The target is the terminase endonuclease subunit, in a sequence that may cover only one of its domains: MMTSPARAHRLRAEAELTAREGGPRQALSGYNHMLLYLSEDMARLKGTQSTEKKAALKRDMLPKYEPWVAGILAGDGSRQDDVVMNVMIWRIDAGDYHGALTIGHHALKHGWVLPTRYNRTTATAIAEEFADAAMRAYTAKQTFSAALLTQALELVDPHDMPDQSRARLHKALGYALRDNDQAIAALNHLNRALQLDNRCGVKKDIEQLNRQLRQAAEA

The binder is a 94-residue minibinder, which starts out as: DDDDDLELAIEEFLERLIQAYLAYLEDDDDDDDDDGDDDDDDDEEFQKLFEEVKKAYEKYLEDSDDGDSKDSLKKFMKALRKLKREFLKEKKKR

Predicted complex (target, then binder):
């Protein structure tokens, strides 16, 4: 998609003004334009079977939403915006974790919800999506940022969620901290994950870290 | 004025149609069953009609900025009515 700098500026300005004033006409016209983009993108994603190809498509699709999202956030708009919420999820899927957290802060500040099809609260979805991203990286023998997982945990921790979802985030952070050679911090989070979900599969990792710490103390 | 009220009503109706279509698209995402339902031809017709509405709406917005949008409003309303008829047909078929 090719959006001129002038058009992008006008769309962002429209979104920001709408967010500050809550004017229904202007918000609705711009919002409907974004919803039309979303409907086309979702139909294309539905027609795509490969998860890897879906992620690449989301990276290509995201830029056209940016002026709207930026304007809504800059105006601190409190009216529920399903476009911005879908962009939050797609940013995670596309690997834009800081961009997803920026929306996440705004969404939780204003009590925004995900569309009902996700069958999850906003806080639960953020926790699970970040944890899943980290676990996919670990399965691929890659690391994941402990700083990003800490930011996600700090954002969602005050909110209610299933114990298993909270445990997944603590597990992911524990492994990131282990990869950073922060064994004591890693143990704190892995033990917390075990307390929340005794079937989350961290017992051997806890035992191994404890052995490593005991051996270091004896040397 | 009356033109402003009409434009708002049109935008509210357009939003409801788009949201209904998004819900339809999303409802199939969680369904992993092997129905093999070949009646998905209706999705292609909805997509074609949505593309027509999108193009007509964008043209209407451009012409409205230029102050001469009567013809493009007429085309947009025609496309919107086609989409509404298809949506209502799908709802009865349900």
């Amino acid at each position: 998609m090719m959006t001129s700098p002038a058009r992008a500026h006008r769309l962002r300005a429209e979104a920001e003004l709408t967010a500050r004033e809550g004017g229904p006409r202007q918000a609705l016209s711009g919002y409907n334009h974004m919803l039309l983009y979303l409907s086309e993108d979702m139909a294309r994603l539905k027609g795509t079977q490969s998860t890897e190809k879906k992620a690449a498509l989301k990276r290509d699709m995201l830029p056209k939403y940016e002026p709207w999202v930026a304007g809504i956030l800059a105006g601190d708009g409190s009216r529920q915006d399903d476009v911005v919420m879908n962009v939050m999820i797609w940013r995670i899927d596309a690997g834009d974790y800081h961009g997803a957290l920026t929306i996440g802060h705004h969404a939780l500040k204003h009590g925004w919800v995900l569309p009902t099809r996700y069958n999850r609260t906003t806080a639960t979805a953020i926790a699970e999506e970040f944890a899943d991203a980290a676990m996919r990286a670990y399965t691929a023998k890659q690391t994941f940022s402990a700083a990003l997982l800490t930011q996600a945990l700090e954002l969602v921790d005050p909110h209610d969620m299933p114990d298993q979802s909270r445990a997944r985030l603590h597990k992911a952070l524990g492994y990131a901290l282990r990869d950073n050679d922060q064994a004591i911090a890693a143990l704190n989070h892995l033990n917390r994950a075990l307390q929340l979900d005794n079937r989350c599969g961290v017992k051997k990792d806890i035992e191994q870290l404890n052995r490593q710490l005991r051996q270091a103390a004896e040397a | 004025d009356d033109d402003d009220d009409l434009e708002l009503a049109i935008e509210e109706f357009l939003e409801r149609l788009i949201q209904a279509y998004l819900a339809y698209l999303e409802d199939d995402d969680d369904d992993d069953d092997d129905d093999g339902d070949d009646d998905d031809d209706d999705d292609e017709e909805f997509q074609k009609l949505f593309e027509e509405v999108k193009k007509a709406y964008e043209k209407y917005l451009e012409d409205s900025d230029d102050g001469d949008s009567k013809d493009s409003l007429k085309k947009f309303m025609k496309a919107l009515r086609k989409l509404k008829r298809e949506f209502l047909k799908e709802k009865k078929k349900r």

Every structure here is computed, and each effect on binding is judged from those predicted complexes and not measured at the bench.

The first candidate carries the edit E to K at position 11, in the binder's first helix, and its predicted binding is weaker than that of the starting design, which remains the incumbent. The original E11 lies against the target's L28 and S29 and hydrogen-bonds to N32 through both its backbone and its side chain. The model cannot place K11 reliably, so none of those contacts can be counted on. The edit reverses the side chain's charge, which may be what this spot tolerates poorly.

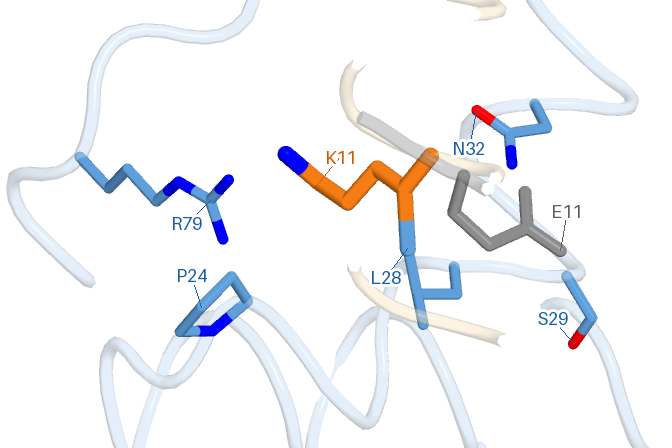
E to K at position 11, with the old side chain in gray, the new one in orange and the target's L28, S29 and N32 in blue. Throughout, dashed lines are the polar contacts of just the one model drawn; only those that persist from model to model count as bonds in the text.

Next comes L to H at position 61, in the binder's second helix. The modelled interaction gets stronger, so H61 is carried forward and this candidate becomes the incumbent. The contacts are modest: L61 only grazes the target's S29, while H61 lightly touches both S29 and H33. A plausible reading is that a polar ring suits these two polar neighbors better than a greasy leucine does, though such slight contacts explain only part of the gain.

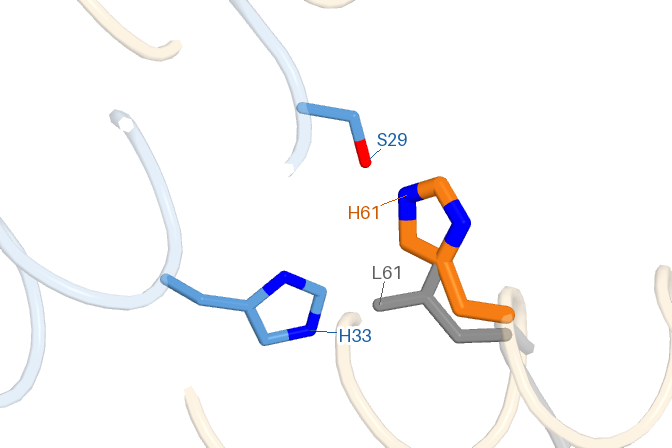
L to H at position 61, near the target's S29 and H33.

At position 25, near the end of the first helix, the edit is L to F. Predicted binding is essentially unchanged, and the incumbent keeps its leucine. L25 nestles against the target's M42 and A43. With F25 those contacts give way to a hydrogen bond from the binder's own backbone to K46. Nearby, L14 picks up L36, D43 reaches K46 and Q47 reaches R44, while L22 loses L38. Gains and losses seem roughly to cancel.

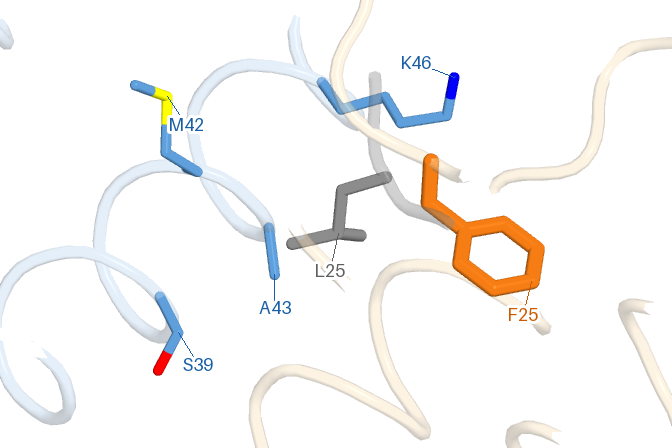
L to F at position 25, with the target's S39, M42, A43 and K46.

Position 11 returns with a gentler edit, E to Q. The modelled interaction gets weaker again, and E11 stays in the incumbent. This time the contacts do not show why: Q11 still lies against L28 and S29 and keeps both hydrogen bonds to N32. Glutamine is nearly the same size and shape as glutamate but has no charge. Since K11 and Q11 both lack the negative charge and both fare worse, that charge probably matters here.

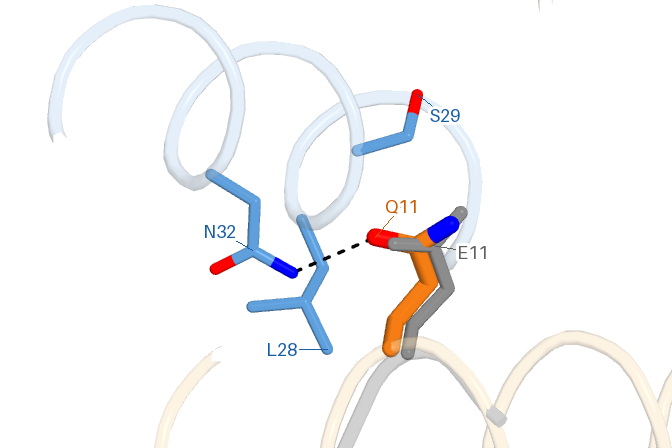
E to Q at position 11, beside the target's L28, S29 and N32.

The edit D to E at position 4, near the start of the first helix, leaves predicted binding about where it was, so D4 stays. In the incumbent, D4 rests against the target's R25; the longer E4 forms a salt bridge with the same arginine. Both side chains are acidic and both engage R25, so the swap probably offers the target little that is new.

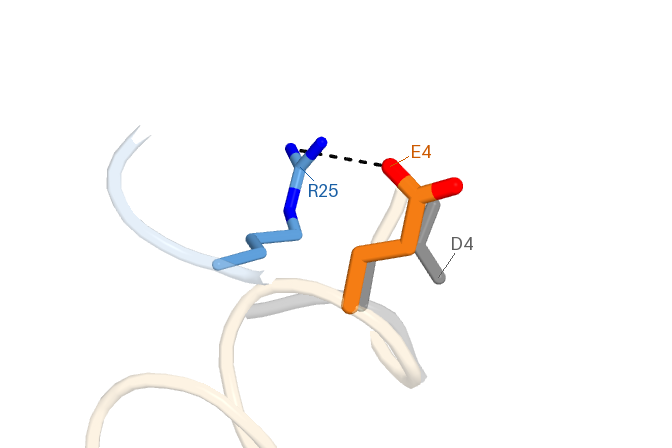
D to E at position 4, facing the target's R25.

In the middle of the second helix, the next candidate has Y to G at position 57. Its predicted binding is far weaker, and the incumbent keeps Y57. That tyrosine packs among the target's N32, H33 and L36, and its side chain hydrogen-bonds to the backbone of S29. Glycine has no side chain to do any of this, and the model gives no reliable placement at the position. The likely cause is simply the loss of a large contact surface.

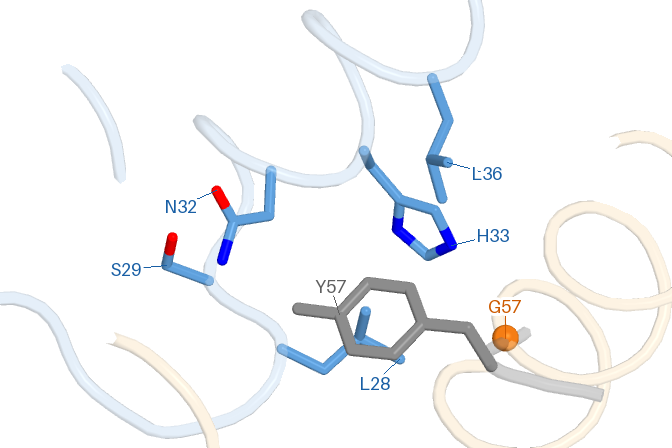
Y to G at position 57, with the target's L28, S29, N32, H33 and L36.

Position 25 is tried again, now with L to K, and the modelled interaction gets weaker. The incumbent still has L25 against the target's M42 and A43. Where K25 would sit is uncertain in the model, so no replacement contact can be named. Putting a charged group where leucine met two nonpolar residues is a reasonable explanation, and it fits with the uncharged, nonpolar F25 having been tolerated.

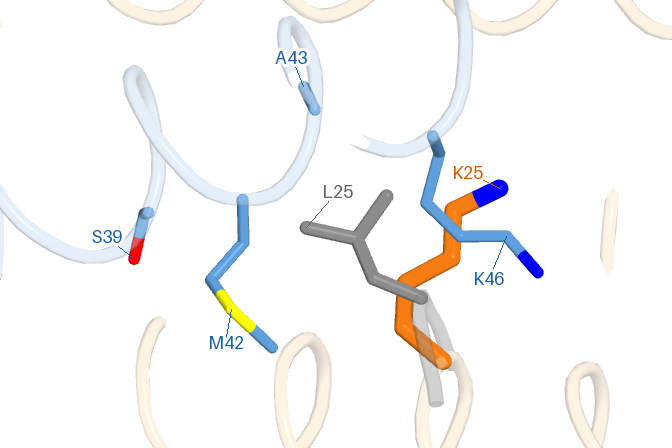
L to K at position 25, near the target's S39, M42, A43 and K46.

One turn earlier in the first helix, the edit is L to H at position 22. Predicted binding holds level, and L22 remains in the incumbent. L22 packs against the target's L38, S39 and M42. H22 keeps all three, adds L35, and forms hydrogen bonds to S39 and to the backbone of L35 and S39. That looks richer on paper, yet it brings no predicted gain; perhaps the cost of placing a polar ring among nonpolar residues offsets the new bonds.

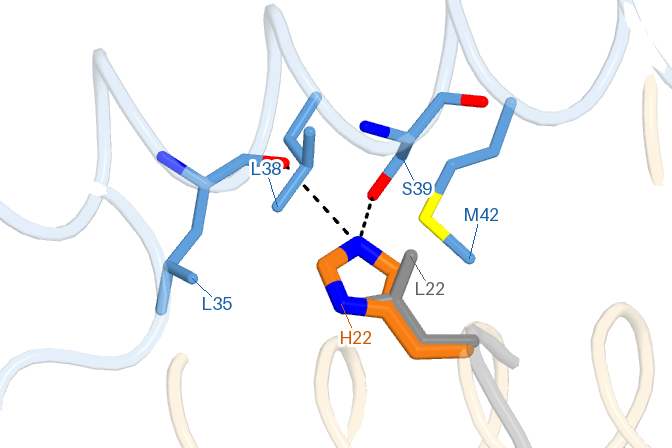
L to H at position 22, with the target's L35, L38, S39 and M42.

Another candidate tests position 57, this time with Y to A. The modelled interaction gets much weaker, and Y57 stays. Alanine keeps only a small stub of a side chain, and the model does not settle on a dependable pose for it. As with glycine, the contacts with N32, H33 and L36 and the bond to the backbone of S29 can no longer be relied on. Both results fit the idea that this position needs a side chain of some size.

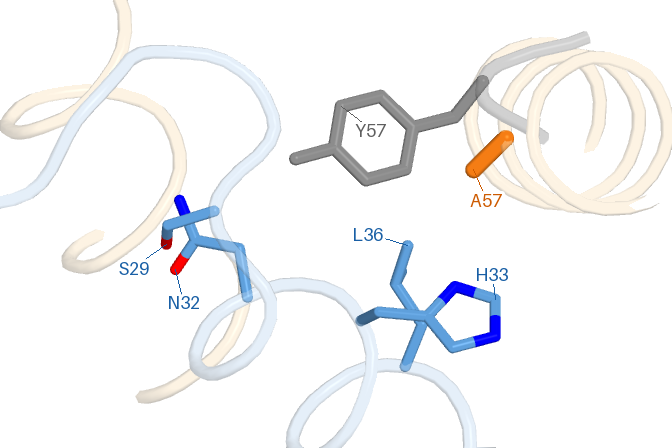
Y to A at position 57, facing the target's S29, N32, H33 and L36.

At position 21, in the first helix, Y to K makes no real difference to predicted binding, and the incumbent is unchanged. Y21 rests on the target's S39, while K21 hardly reaches it. Elsewhere, the binder's D65 gains a salt bridge with the target's R10, E51 is no longer close to the like-charged E40, and L22 loses M42. With a single small contact at stake, position 21 probably has little influence.

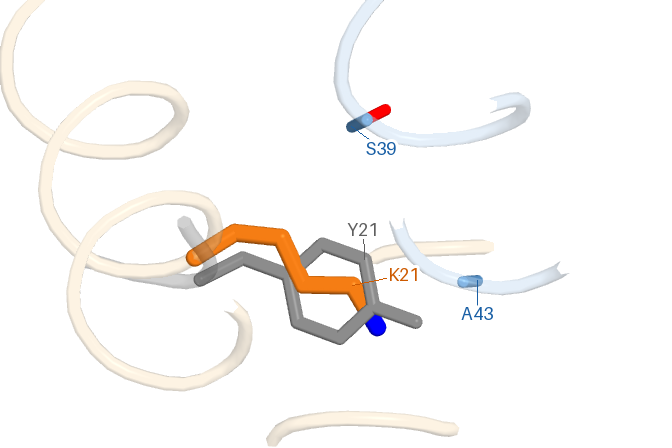
Y to K at position 21, near the target's S39 and A43.

Midway along the first helix, the edit is I to N at position 18. Predicted binding is far weaker, so I18 stays. The isoleucine packs against the target's N32, L35 and L36, two of them leucines. The model offers no trustworthy pose for N18. Asparagine is polar and smaller, so it is likely a poor partner for this largely greasy patch.

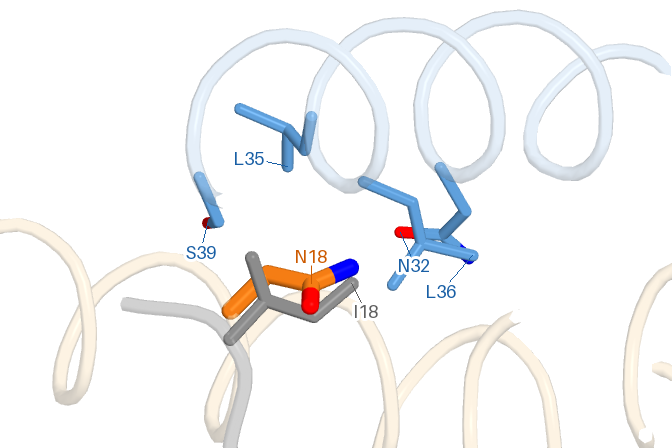
I to N at position 18, with the target's N32, L35, L36 and S39.

The edit E to D at position 51, in the second helix, leaves the modelled interaction about as strong as before, and E51 is retained. E51 sits near the target's E40, where two negative charges would be expected to repel. The shorter D51 has no lasting contact with the target. Easing that repulsion might have been expected to help, but the prediction shows no clear benefit.

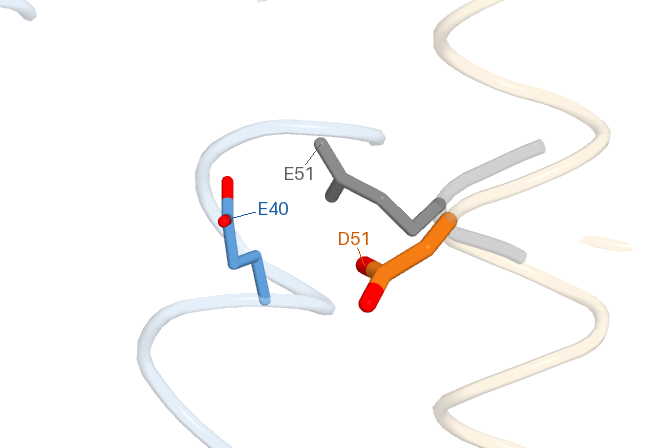
E to D at position 51, near the target's E40.

Position 57 comes up once more, with Y to H. The modelled interaction gets much stronger, and H57 joins H61 in the new incumbent. H57 gives up the tyrosine's bond to the backbone of S29 but packs on S29 itself as well as N32, H33 and L36, and neighboring E58 now touches H33. Histidine keeps an aromatic ring, unlike glycine or alanine, which may be why the packing survives. The contacts alone do not account for so large a gain over tyrosine.

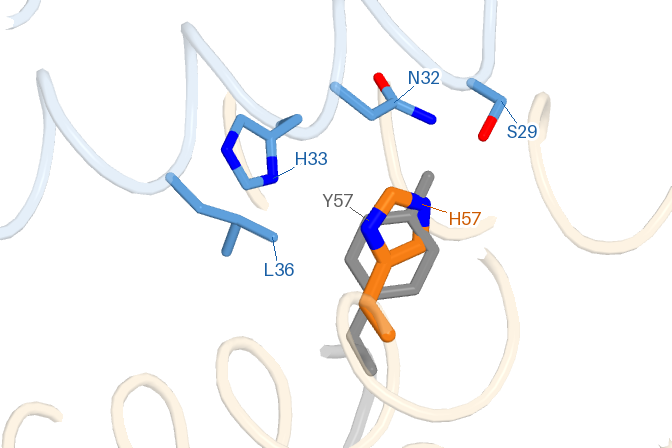
Y to H at position 57, among the target's S29, N32, H33 and L36.

Back near the start of the first helix, L to Y at position 8 brings no meaningful change in predicted binding, and L8 stays. L8 touches only the target's R25, whereas Y8 spreads over P24, R25 and L28. The bigger ring covers more of the target, yet the added contact at this end of the helix seems to be worth little.

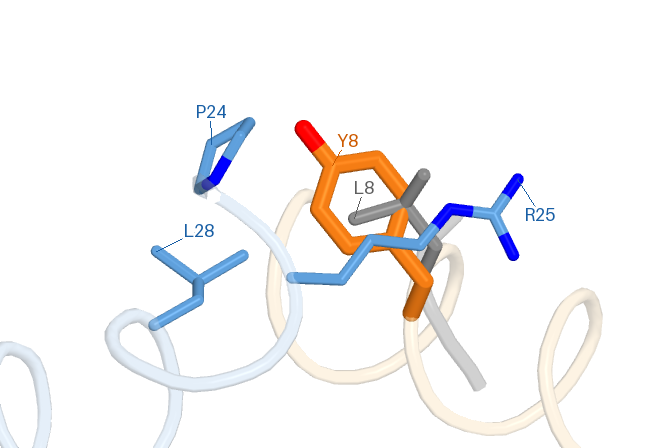
L to Y at position 8, with the target's P24, R25 and L28.

In the second helix, one turn before H57, the edit is K to H at position 54. Predicted binding is stronger, and H54 is carried forward with H57 and H61. K54 lies along the target's L36 and Y37 and forms a salt bridge with E40. H54 gives up that salt bridge but hydrogen-bonds to both H33 and E40 and packs on H33, L36, Y37 and E40. Nearby, E51 now packs on E40, and E58 gains a salt bridge with R7 and a hydrogen bond to H33. A ring that is both aromatic and polar probably suits this mixed surface.

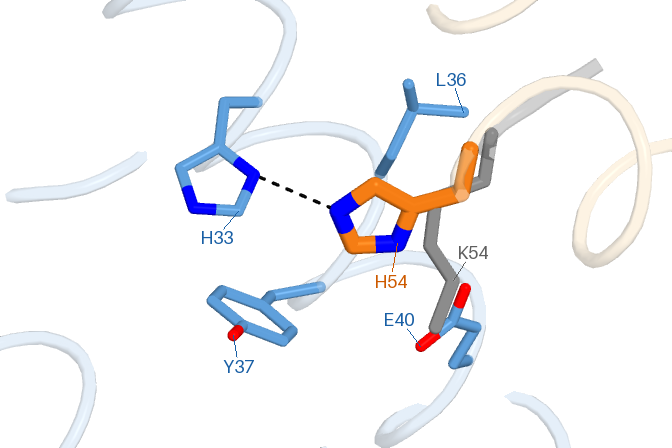
K to H at position 54, with the target's H33, L36, Y37 and E40.

For E to N at position 15, in the first helix, predicted binding stays level with the incumbent, which keeps E15. The glutamate packs on the target's L28 and Y31. N15 holds on to L28, loses Y31 and gains a hydrogen bond to N32, while L22 picks up L35. One contact appears to be traded for another of similar worth.

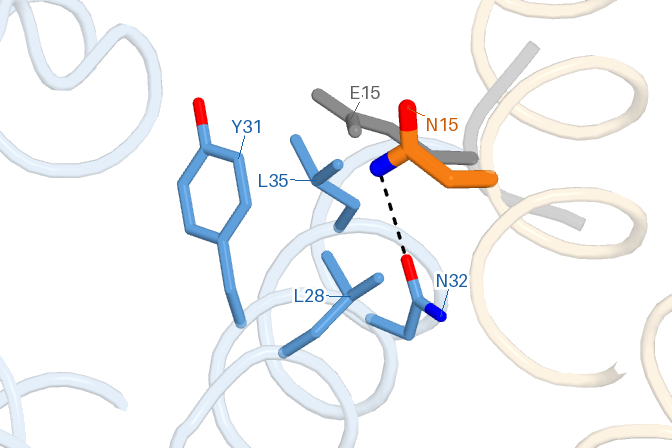
E to N at position 15, near the target's L28, Y31, N32 and L35.

At the end of the first helix, E to M at position 26 gives a modelled interaction of about the same strength, and E26 remains. E26 packs on the target's M42. M26 does too, and it also reaches R117, to which the binder's backbone hydrogen-bonds. Removing the negative charge costs nothing noticeable here, in contrast to position 11, and the extra contacts add nothing clear.

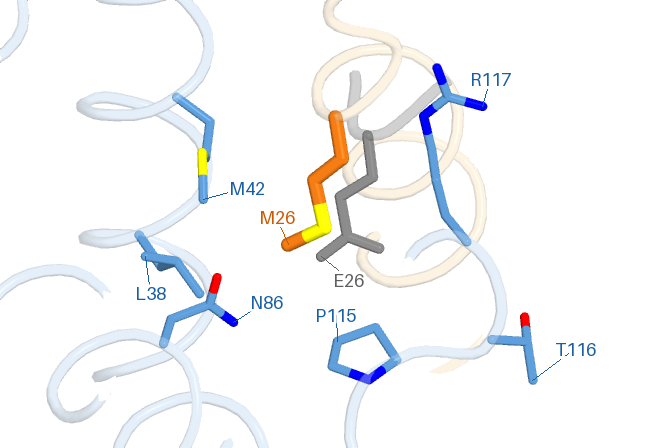
E to M at position 26, with the target's M42, P115 and R117 among the residues shown.

The edit S to Y at position 69, in the third helix, also leaves predicted binding about the same, and S69 stays. Neither side chain has a stable contact with the target, so even this large increase in size has nothing there to act on.

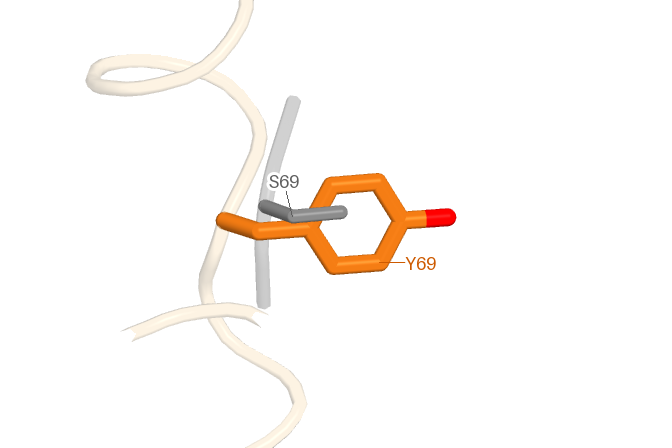
S to Y at position 69, where no target residue is close enough to be drawn.

That was the last candidate. The overall best is the incumbent with K54H, Y57H and L61H, whose predicted binding is far stronger than the starting design's: DDDDDLELAIEEFLERLIQAYLAYLEDDDDDDDDDGDDDDDDDEEFQKLFEEVHKAHEKYHEDSDDGDSKDSLKKFMKALRKLKREFLKEKKKR

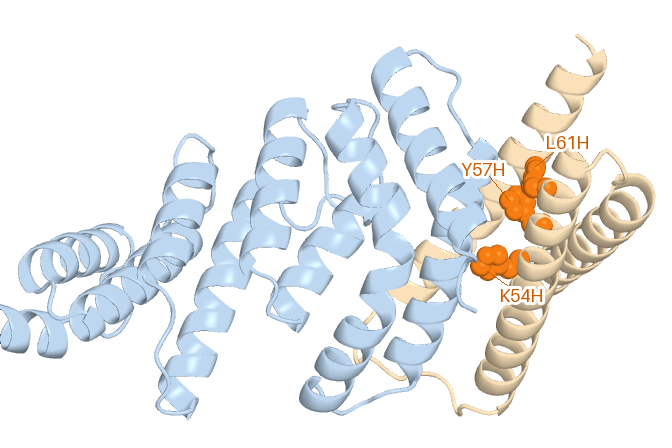
The whole final complex, with the target in pale blue, the binder in pale orange and the side chains that differ from the start as orange spheres.

Taken together, the predictions favor a binder that lays two helices against the target's stretch from L28 to A43. On the first helix, position 18 should stay greasy to meet L35 and L36; asparagine there is heavily penalized. Position 25 accepts leucine or phenylalanine beside M42 and A43, but not lysine. Position 11 favors glutamate next to N32, since both glutamine and lysine weaken the modelled interaction.

On the second helix, positions 54, 57 and 61 carry all the predicted gains, and histidine is favored at each, around S29, H33, L36 and E40. Position 57 is the most sensitive: avoid glycine and alanine, which leave the surface bare. Only histidine was tried at 54 and 61, so other side chains might do as well there.

Positions 4, 8, 15, 21, 22, 26, 51 and 69 tolerated the single edit each received, which makes them lower priorities, though not proven free choices. Finally, more contacts did not reliably mean stronger predicted binding: H22, Y8 and M26 all gained some without a clear benefit.